# Editing a nanobody against an SH3 domain-containing protein

The target was an SH3 domain-containing protein from Ktedonobacterales.

Target sequence, possibly a single domain: MNRPQADPRRTCHVTKDYQASSPDPISVEAYESFAVSEKRSAWEDNPAWIWVWCTDQRGKSGWMPKNIIHMDADTKVGMTSSAYNAIELTVTVGQKLTIEHEESGWYWCYDQLGNHGWVPISHVLILS

Starting nanobody, numbered sequentially along the chain: EVQLVESGGGVVQPGRSLRLSCAASGFTISDYNMHWVRQAPGKGLEWIGNIRSSGSTGYNPSLKSLVTISRDDSTNTLYLQMNSLRAEDTAIYYCAREVYSELNGFATRRIGSWGKGTLVTVSS

Here is the predicted structure of the unmutated complex.
């Protein structure tokens, strides 16, 4: 069964403040190679939400979802089939965001100014 | 069977206070993030605030000084205290349980259970 398309773009409300952790993290294009480290983190201790610390060819690092990485085990070189940017949004309670997609416990969102970034799903609520 | 039953609504004069209750059954409210949401006549849903399983709270900034959310774990009851009520606070008030769900692989935090609502009319 293919992963279903996300529902049509949905508005959510920020229910808890979040401060973005890095202003210029890893950013790769589709099929661009990057270094995959041994460093792993399970978001909210959920074993399905594994993130891997990676470094791009600019030398910038950040967390990437394990689920999207195609890695050569011998060389530790990874790539993704789609572009990926690890940038996060800084958000405050009451703010409205539009969700574009979900990955490993985070939403890729844009705010009302058009800025894009990751926000934890635990910090937002979809009303309808 | 999950049930949420709001009470405490009615007609109140501007400037007065009102406490709404939400009796929960079929689950333990302290295990979930619980929300209050309202809908004024002819308007969309407006999030009021929440109390998280941890006990911490968050509020819509436009309402923050006027509302307080609390819960009583011994009676499994959620409360909304509203102060200095205004005509614009006339609405149906709902309590709501947040759920985590994976719909076709898409993880969400959304409202999974709503109460029937209780009407608050602020009228001079």

All structures and binding effects described here were inferred by computation, not observed in experiments.

## Step 1: His35Ile and Asn50Lys

The binder's His35, in CDR1, rested against target Leu125, while Asn50, in CDR2, grazed target Thr15. Replacing them with isoleucine and lysine was predicted to weaken binding greatly, so the starting design remained the current lead. The variant could not be placed reliably on the target, and neither edit could be blamed individually.

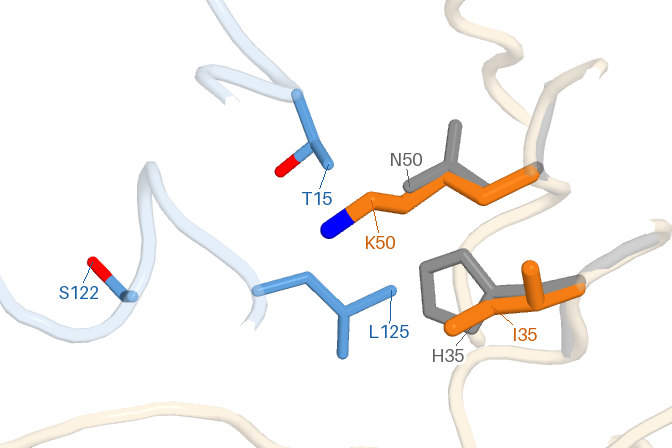
His35Ile and Asn50Lys overlaid on the earlier pose, with old side chains in gray, new ones in orange, and target Thr15, Ser122 and Leu125 in blue. Each close-up shows one of several predicted models, with close polar atoms joined by dashes; the text goes by what most predictions agree on, which may be fewer bonds.

## Step 2: Arg109Tyr

In CDR3, Arg109 lay against target Ile121 and Ser122 and shared a backbone hydrogen bond with target Ile126. The tyrosine variant outperformed the start in silico and became the current lead.

Tyr109 still met Ile121 and Ser122, although the backbone bond was absent and binder Pro61 lost contact with target Val93. An aromatic ring may cover the nonpolar Ile121 better than a flexible, charged chain does.

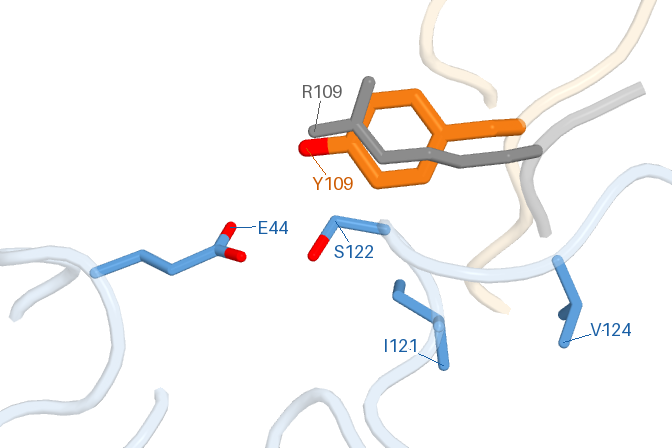
Arg109Tyr beside target Glu44, Ile121, Ser122 and Val124.

## Step 3: Gly58Ser and Gly105Asn

Gly58 in CDR2, which brushed target Val93, became serine, and Gly105 in CDR3, which brushed target Glu102, became asparagine. Predicted binding was stronger, and both edits were carried forward.

Ser58 hydrogen-bonded to the backbone of target Thr15 and settled against Val93, which binder Pro61 also reached again. Asn105 still only skimmed Glu102. Serine's new contacts offer a plausible explanation, but the edits were not tested separately.

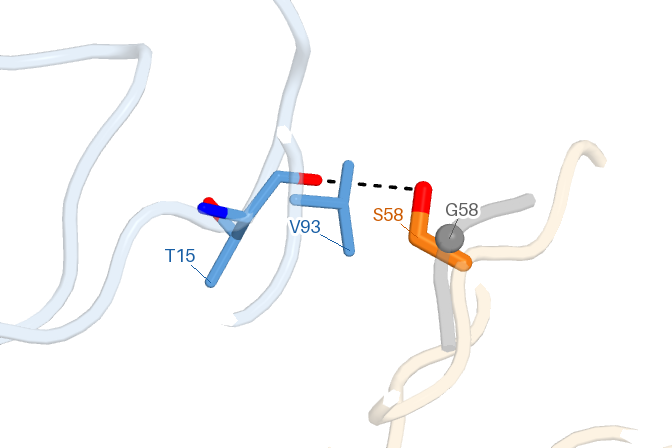
Gly58Ser with target Thr15 and Val93.

## Step 4: His35Trp

The binder's His35, in contact with target Leu125, was enlarged to tryptophan. This variant scored far below the current lead and was dropped. No dependable model of the complex emerged, perhaps because the double ring needed more room than the site offered.

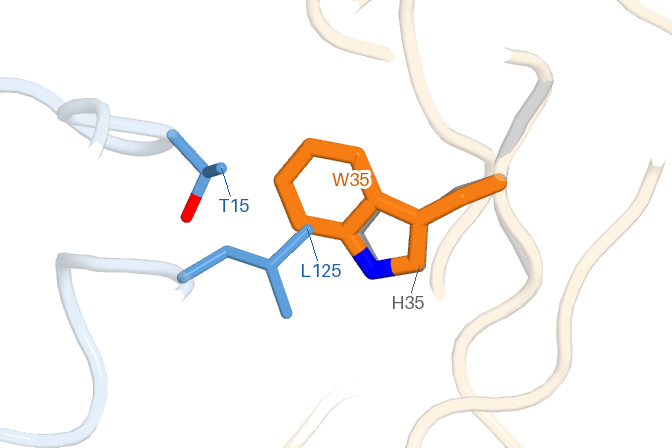
His35Trp overlaid on the earlier pose, near target Thr15 and Leu125.

## Step 5: Tyr59Met and Ala107Leu

Tyr59 in CDR2 had only glancing contact with target Val93. Ala107 in CDR3 sat against target Glu102, its backbone hydrogen-bonded to that residue and to target Tyr107. With methionine and leucine in their places, the design underperformed in silico and was set aside.

Met59 remained peripheral, while Leu107 lost the hydrogen bonds and only grazed target Tyr107 and Ile121. Binder Phe106 also left target Arg10 and Ile99, though some contacts formed elsewhere. Leucine's bulk may have displaced the loop, but methionine could have contributed too.

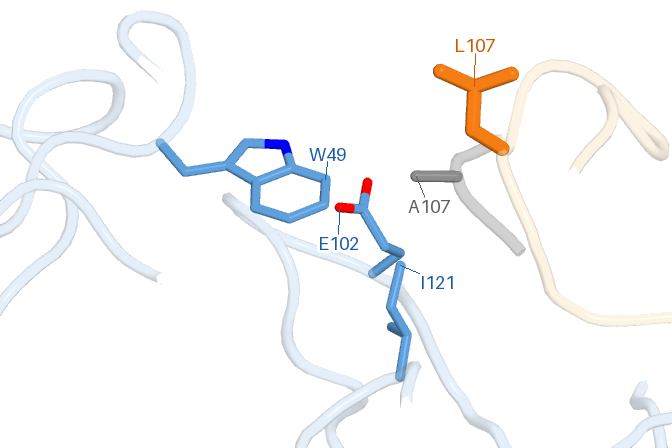
Ala107Leu with target Trp49, Glu102 and Ile121.

## Step 6: Ile111Leu

Ile111 in CDR3, which touched target Leu125 and Leu127, was exchanged for its isomer leucine. The calculation favored the edit, and it joined the current lead.

Leu111 kept only the Leu125 contact. Binder Trp47 now reached Leu125 as Glu98 withdrew, and binder Arg52 approached the like-charged target Lys16. The backbone bond from Tyr109 to target Ile126, which had reappeared earlier, was lost. These mixed changes gave no clear explanation, though leucine's shape may fit better here.

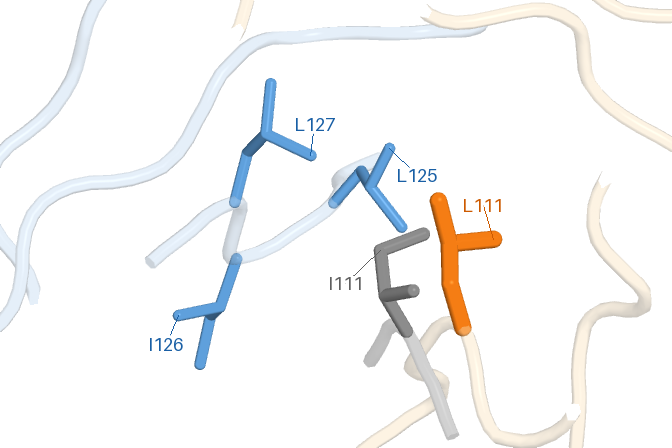
Ile111Leu beside target Leu125, Ile126 and Leu127.

## Step 7: Thr108Ser

Thr108 in CDR3 formed a hydrogen bond with target Tyr107. Trimming it to serine was predicted to strengthen binding, and this variant took over as the current lead.

Ser108 lost that bond and only lightly touched target Tyr107, Ile121 and Ile126. Among other shifts, binder Tyr109 regained its backbone bond with Ile126, while Ala107 lost its bond to target Glu102. Removing a methyl group may have let the loop lie more comfortably along the target.

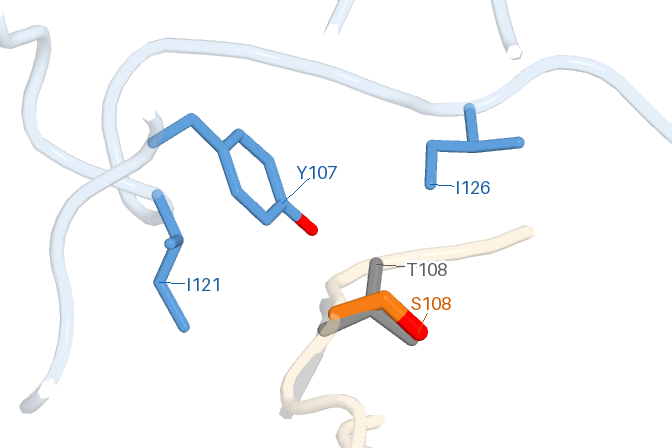
Thr108Ser with target Tyr107, Ile121 and Ile126.

## Step 8: Asn104Asp

Asn104, a CDR3 residue without lasting target contact, became aspartate. Predicted binding was essentially unchanged, and the edit was not kept. Aspartate found no steady partner either, which probably explains why the added charge mattered little.

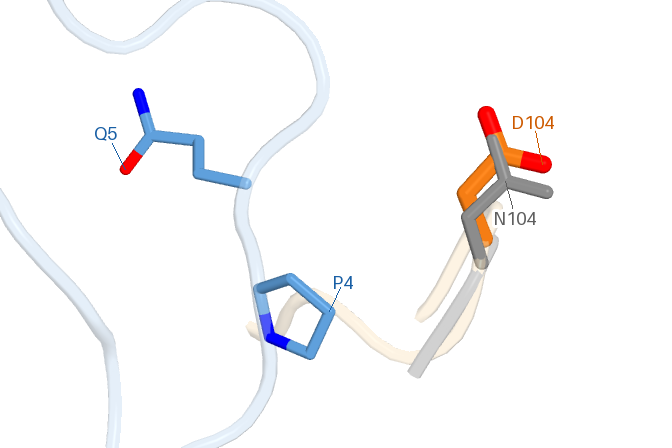
Asn104Asp with target Pro4 and Gln5.

## Step 9: Phe106Pro

Phe106 in CDR3 nestled among target Arg10, Ile99, Glu102, Tyr107 and Ile126. Proline here was strongly disfavored by the calculation, so phenylalanine stayed. The variant's position on the target was uncertain. Proline both removes the broad aromatic surface and restricts the backbone, and either change could have been costly.

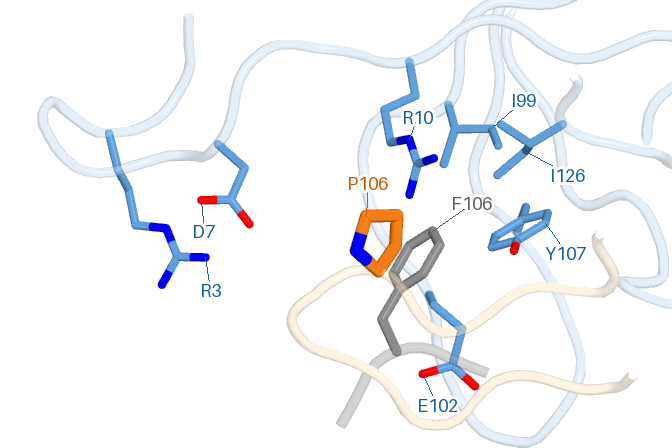
Phe106Pro among target residues including Arg10, Ile99, Glu102, Tyr107 and Ile126.

## Step 10: Tyr109Ala

The binder's Tyr109, which covered target Ile121 and Ser122 and bonded to the backbone of Ile126, was cut back to alanine. Predicted binding was far weaker, and the current lead stood. No reliable bound arrangement was found. Alanine can still make backbone hydrogen bonds, so the missing side-chain packing was the likelier cause.

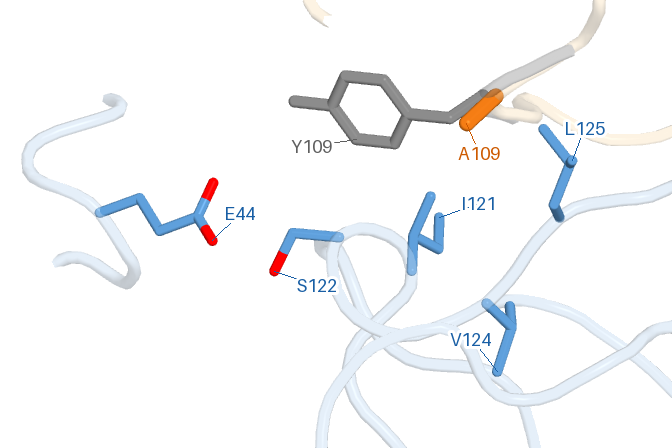
Tyr109Ala with target Glu44, Ile121, Ser122, Val124 and Leu125.

## Step 11: Tyr59Phe

Changing binder Tyr59 to phenylalanine removed the hydroxyl from a residue that scarcely reached target Val93. The variant scored about level with the current lead and was not adopted. Phe59 was just as marginal, suggesting that the hydroxyl did little for the interface.

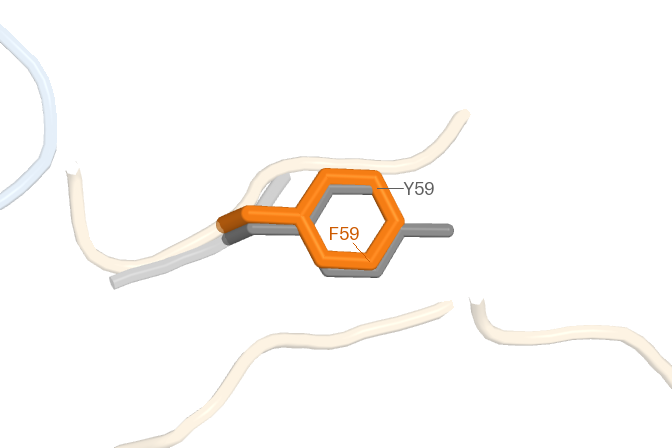
Tyr59Phe, with no target residue near enough to be drawn.

## Step 12: Leu111Asp

The binder's Leu111, lying against target Leu125, became aspartate. This design underperformed by a wide margin in silico and was discarded. Its contacts could not be modelled with confidence, but burying a charge beside leucine would probably mean shedding water without gaining a polar partner.

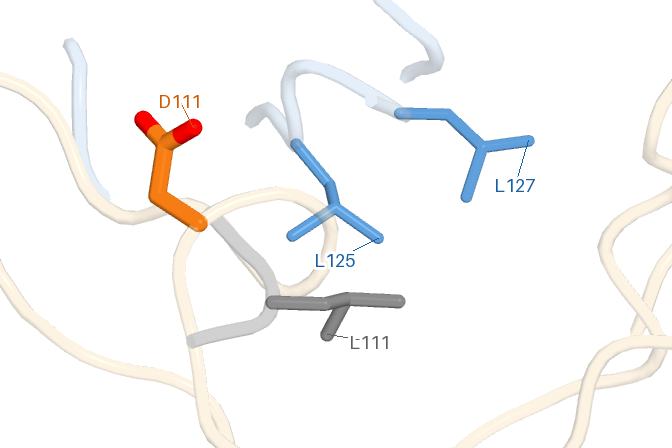
Leu111Asp overlaid on the earlier pose, beside target Leu125 and Leu127.

## Step 13: Tyr100Phe

Tyr100 in CDR3 leaned on target Trp49. Swapping it for phenylalanine made little difference to predicted binding, and tyrosine was retained. Phe100 met Trp49 too, so the ring appeared sufficient for this contact.

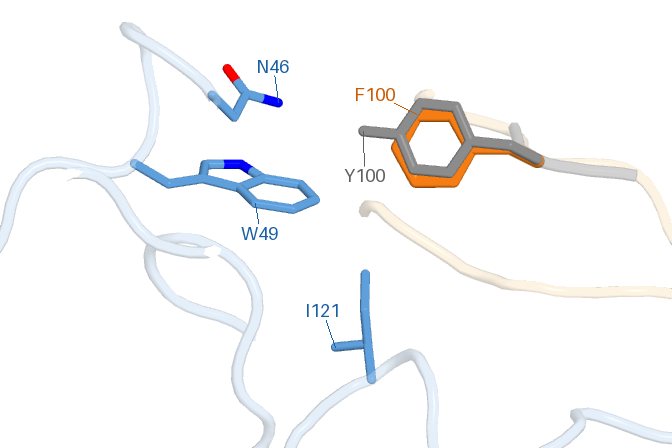
Tyr100Phe with target Asn46, Trp49 and Ile121.

## Step 14: Glu98Tyr and Ala107Leu

In CDR3, Glu98 skimmed target Leu125, while Ala107 touched target Glu102 and made a backbone hydrogen bond to target Tyr107. The variant carrying tyrosine and leucine scored far below the current lead, and neither edit was kept.

It yielded no trustworthy complex. Both edits added bulk, so crowding is plausible. Ala107Leu also featured in the decline at step 5, but had a companion edit each time.

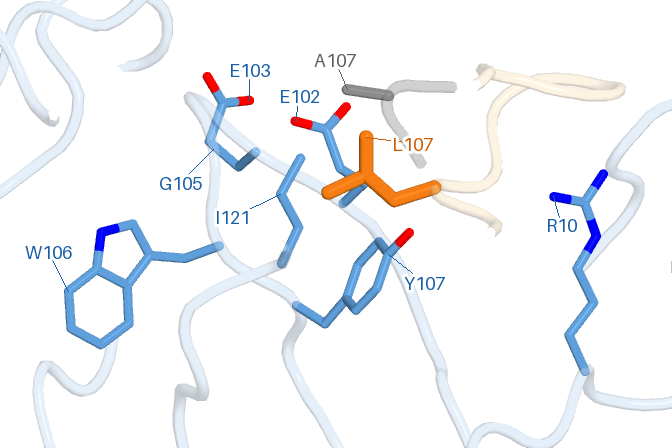
Ala107Leu overlaid on the earlier pose, with target residues including Glu102, Tyr107 and Ile121.

## Step 15: His35Asn and Leu111Trp

Binder residues His35 and Leu111, both in contact with target Leu125, became asparagine and tryptophan. The calculation heavily disfavored the pair, leaving the current lead in place. The binding geometry was unresolved. Shrinking one side chain while enlarging the other may have spoiled the fit around Leu125.

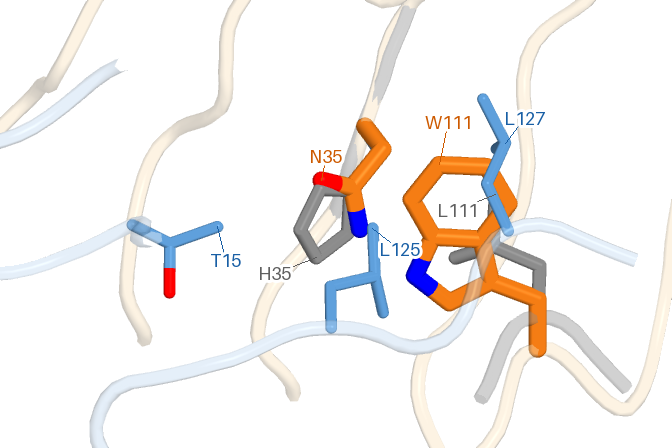
His35Asn and Leu111Trp overlaid on the earlier pose, near target Thr15, Leu125 and Leu127.

## Step 16: Leu111Asn

Asparagine, similar in size to leucine but polar, replaced binder Leu111 next to target Leu125. The edit was predicted to weaken binding sharply and was rejected. No convincing placement emerged. Since neutral asparagine and charged aspartate both fared badly, the loss of nonpolar surface was probably a shared problem.

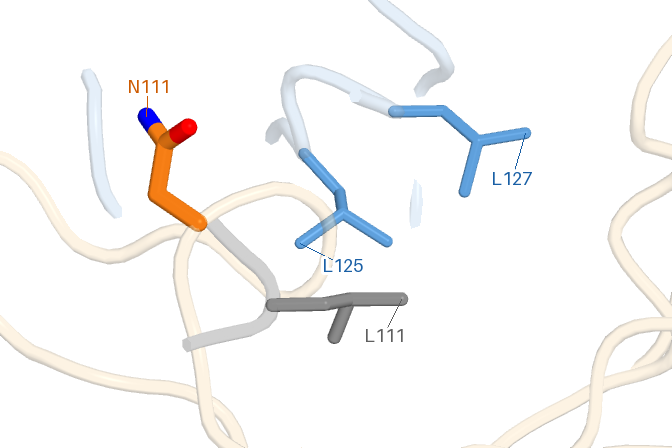
Leu111Asn overlaid on the earlier pose, beside target Leu125 and Leu127.

## Step 17: Phe106Asp and Tyr109Asn

Aspartate replaced binder Phe106 amid target Arg10, Ile99, Glu102, Tyr107 and Ile126, while asparagine replaced Tyr109 against target Ile121 and Ser122. Predicted binding was much weaker, and the current lead was unchanged.

Asp106 formed a salt bridge with Arg10. Asn109 hydrogen-bonded to the backbone of Ile121 and kept the backbone bond with Ile126. These polar links apparently could not replace the packing of the aromatic rings.

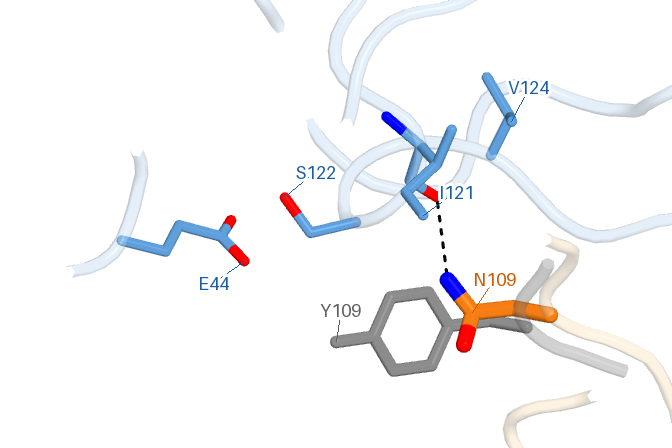
Tyr109Asn from the paired edit, with target Glu44, Ile121, Ser122 and Val124.

## Step 18: Tyr109Asn

Here the binder's Tyr109, resting on target Ile121 and Ser122, became asparagine on its own. The variant scored below the current lead and was not kept.

Asn109 made the same bonds as in step 17, and binder Glu98 again moved against target Leu125. The bond to Ile121 may partly offset the missing ring, which would explain a milder decline than with alanine. The comparison also suggests that Phe106Asp deepened the loss in step 17.

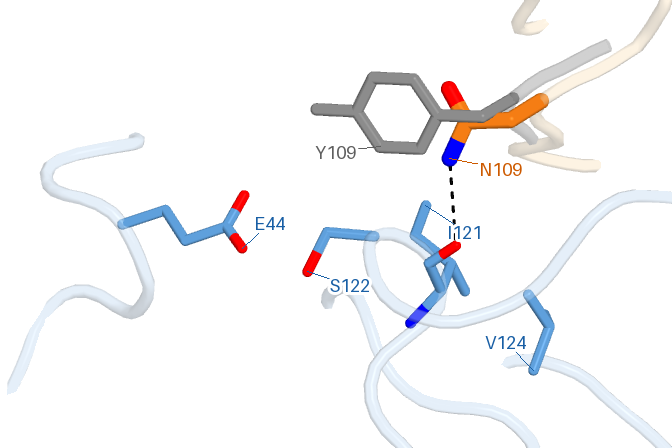
Tyr109Asn alone, with target Glu44, Ile121, Ser122 and Val124.

## The final design: Gly58Ser, Gly105Asn, Thr108Ser, Arg109Tyr and Ile111Leu

The design from step 7 was the best overall. It far outperformed the start in silico, and its interface was modelled with confidence.

Final sequence: EVQLVESGGGVVQPGRSLRLSCAASGFTISDYNMHWVRQAPGKGLEWIGNIRSSGSTSYNPSLKSLVTISRDDSTNTLYLQMNSLRAEDTAIYYCAREVYSELNNFASYRLGSWGKGTLVTVSS

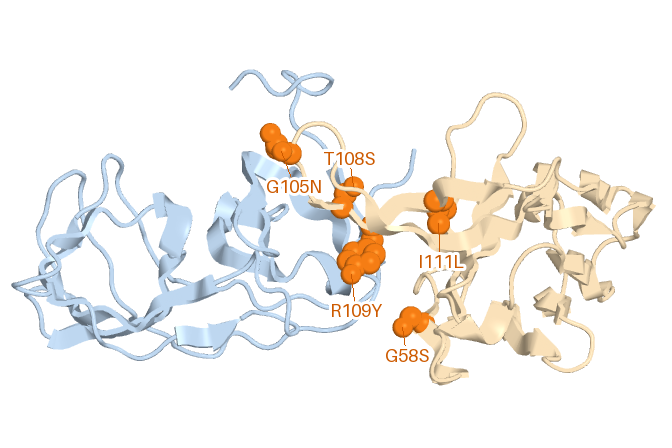
The whole final complex, with the target in pale blue, the binder in pale orange and side chains that differ from the start as orange spheres.

## What this target wants from a binder

The predictions favor aromatic side chains in CDR3: phenylalanine at 106 for the target patch around Ile99, Tyr107 and Ile126, and tyrosine at 109 over target Ile121 and Ser122. At binder position 100, either ring served against target Trp49.

Around target Leu125, they favor leucine at binder position 111 and histidine at 35. Small residues seem to suit the places where the binder's loops run close to the target: Ser108, and probably Ala107 and Ser58, whose effects were never isolated. Backbone atoms supply much of the hydrogen bonding, linking binder Arg52 and Ser58 to target Thr15, and Tyr109 to target Ile126. The binder's framework residues Val37, Leu45, Trp47 and Pro61 added contacts around target Leu127 and Val93, but were not varied.

The calculations argue against polar residues at 111, tryptophan at 35, and giving up the rings at 106 or 109, even in exchange for a salt bridge or hydrogen bond.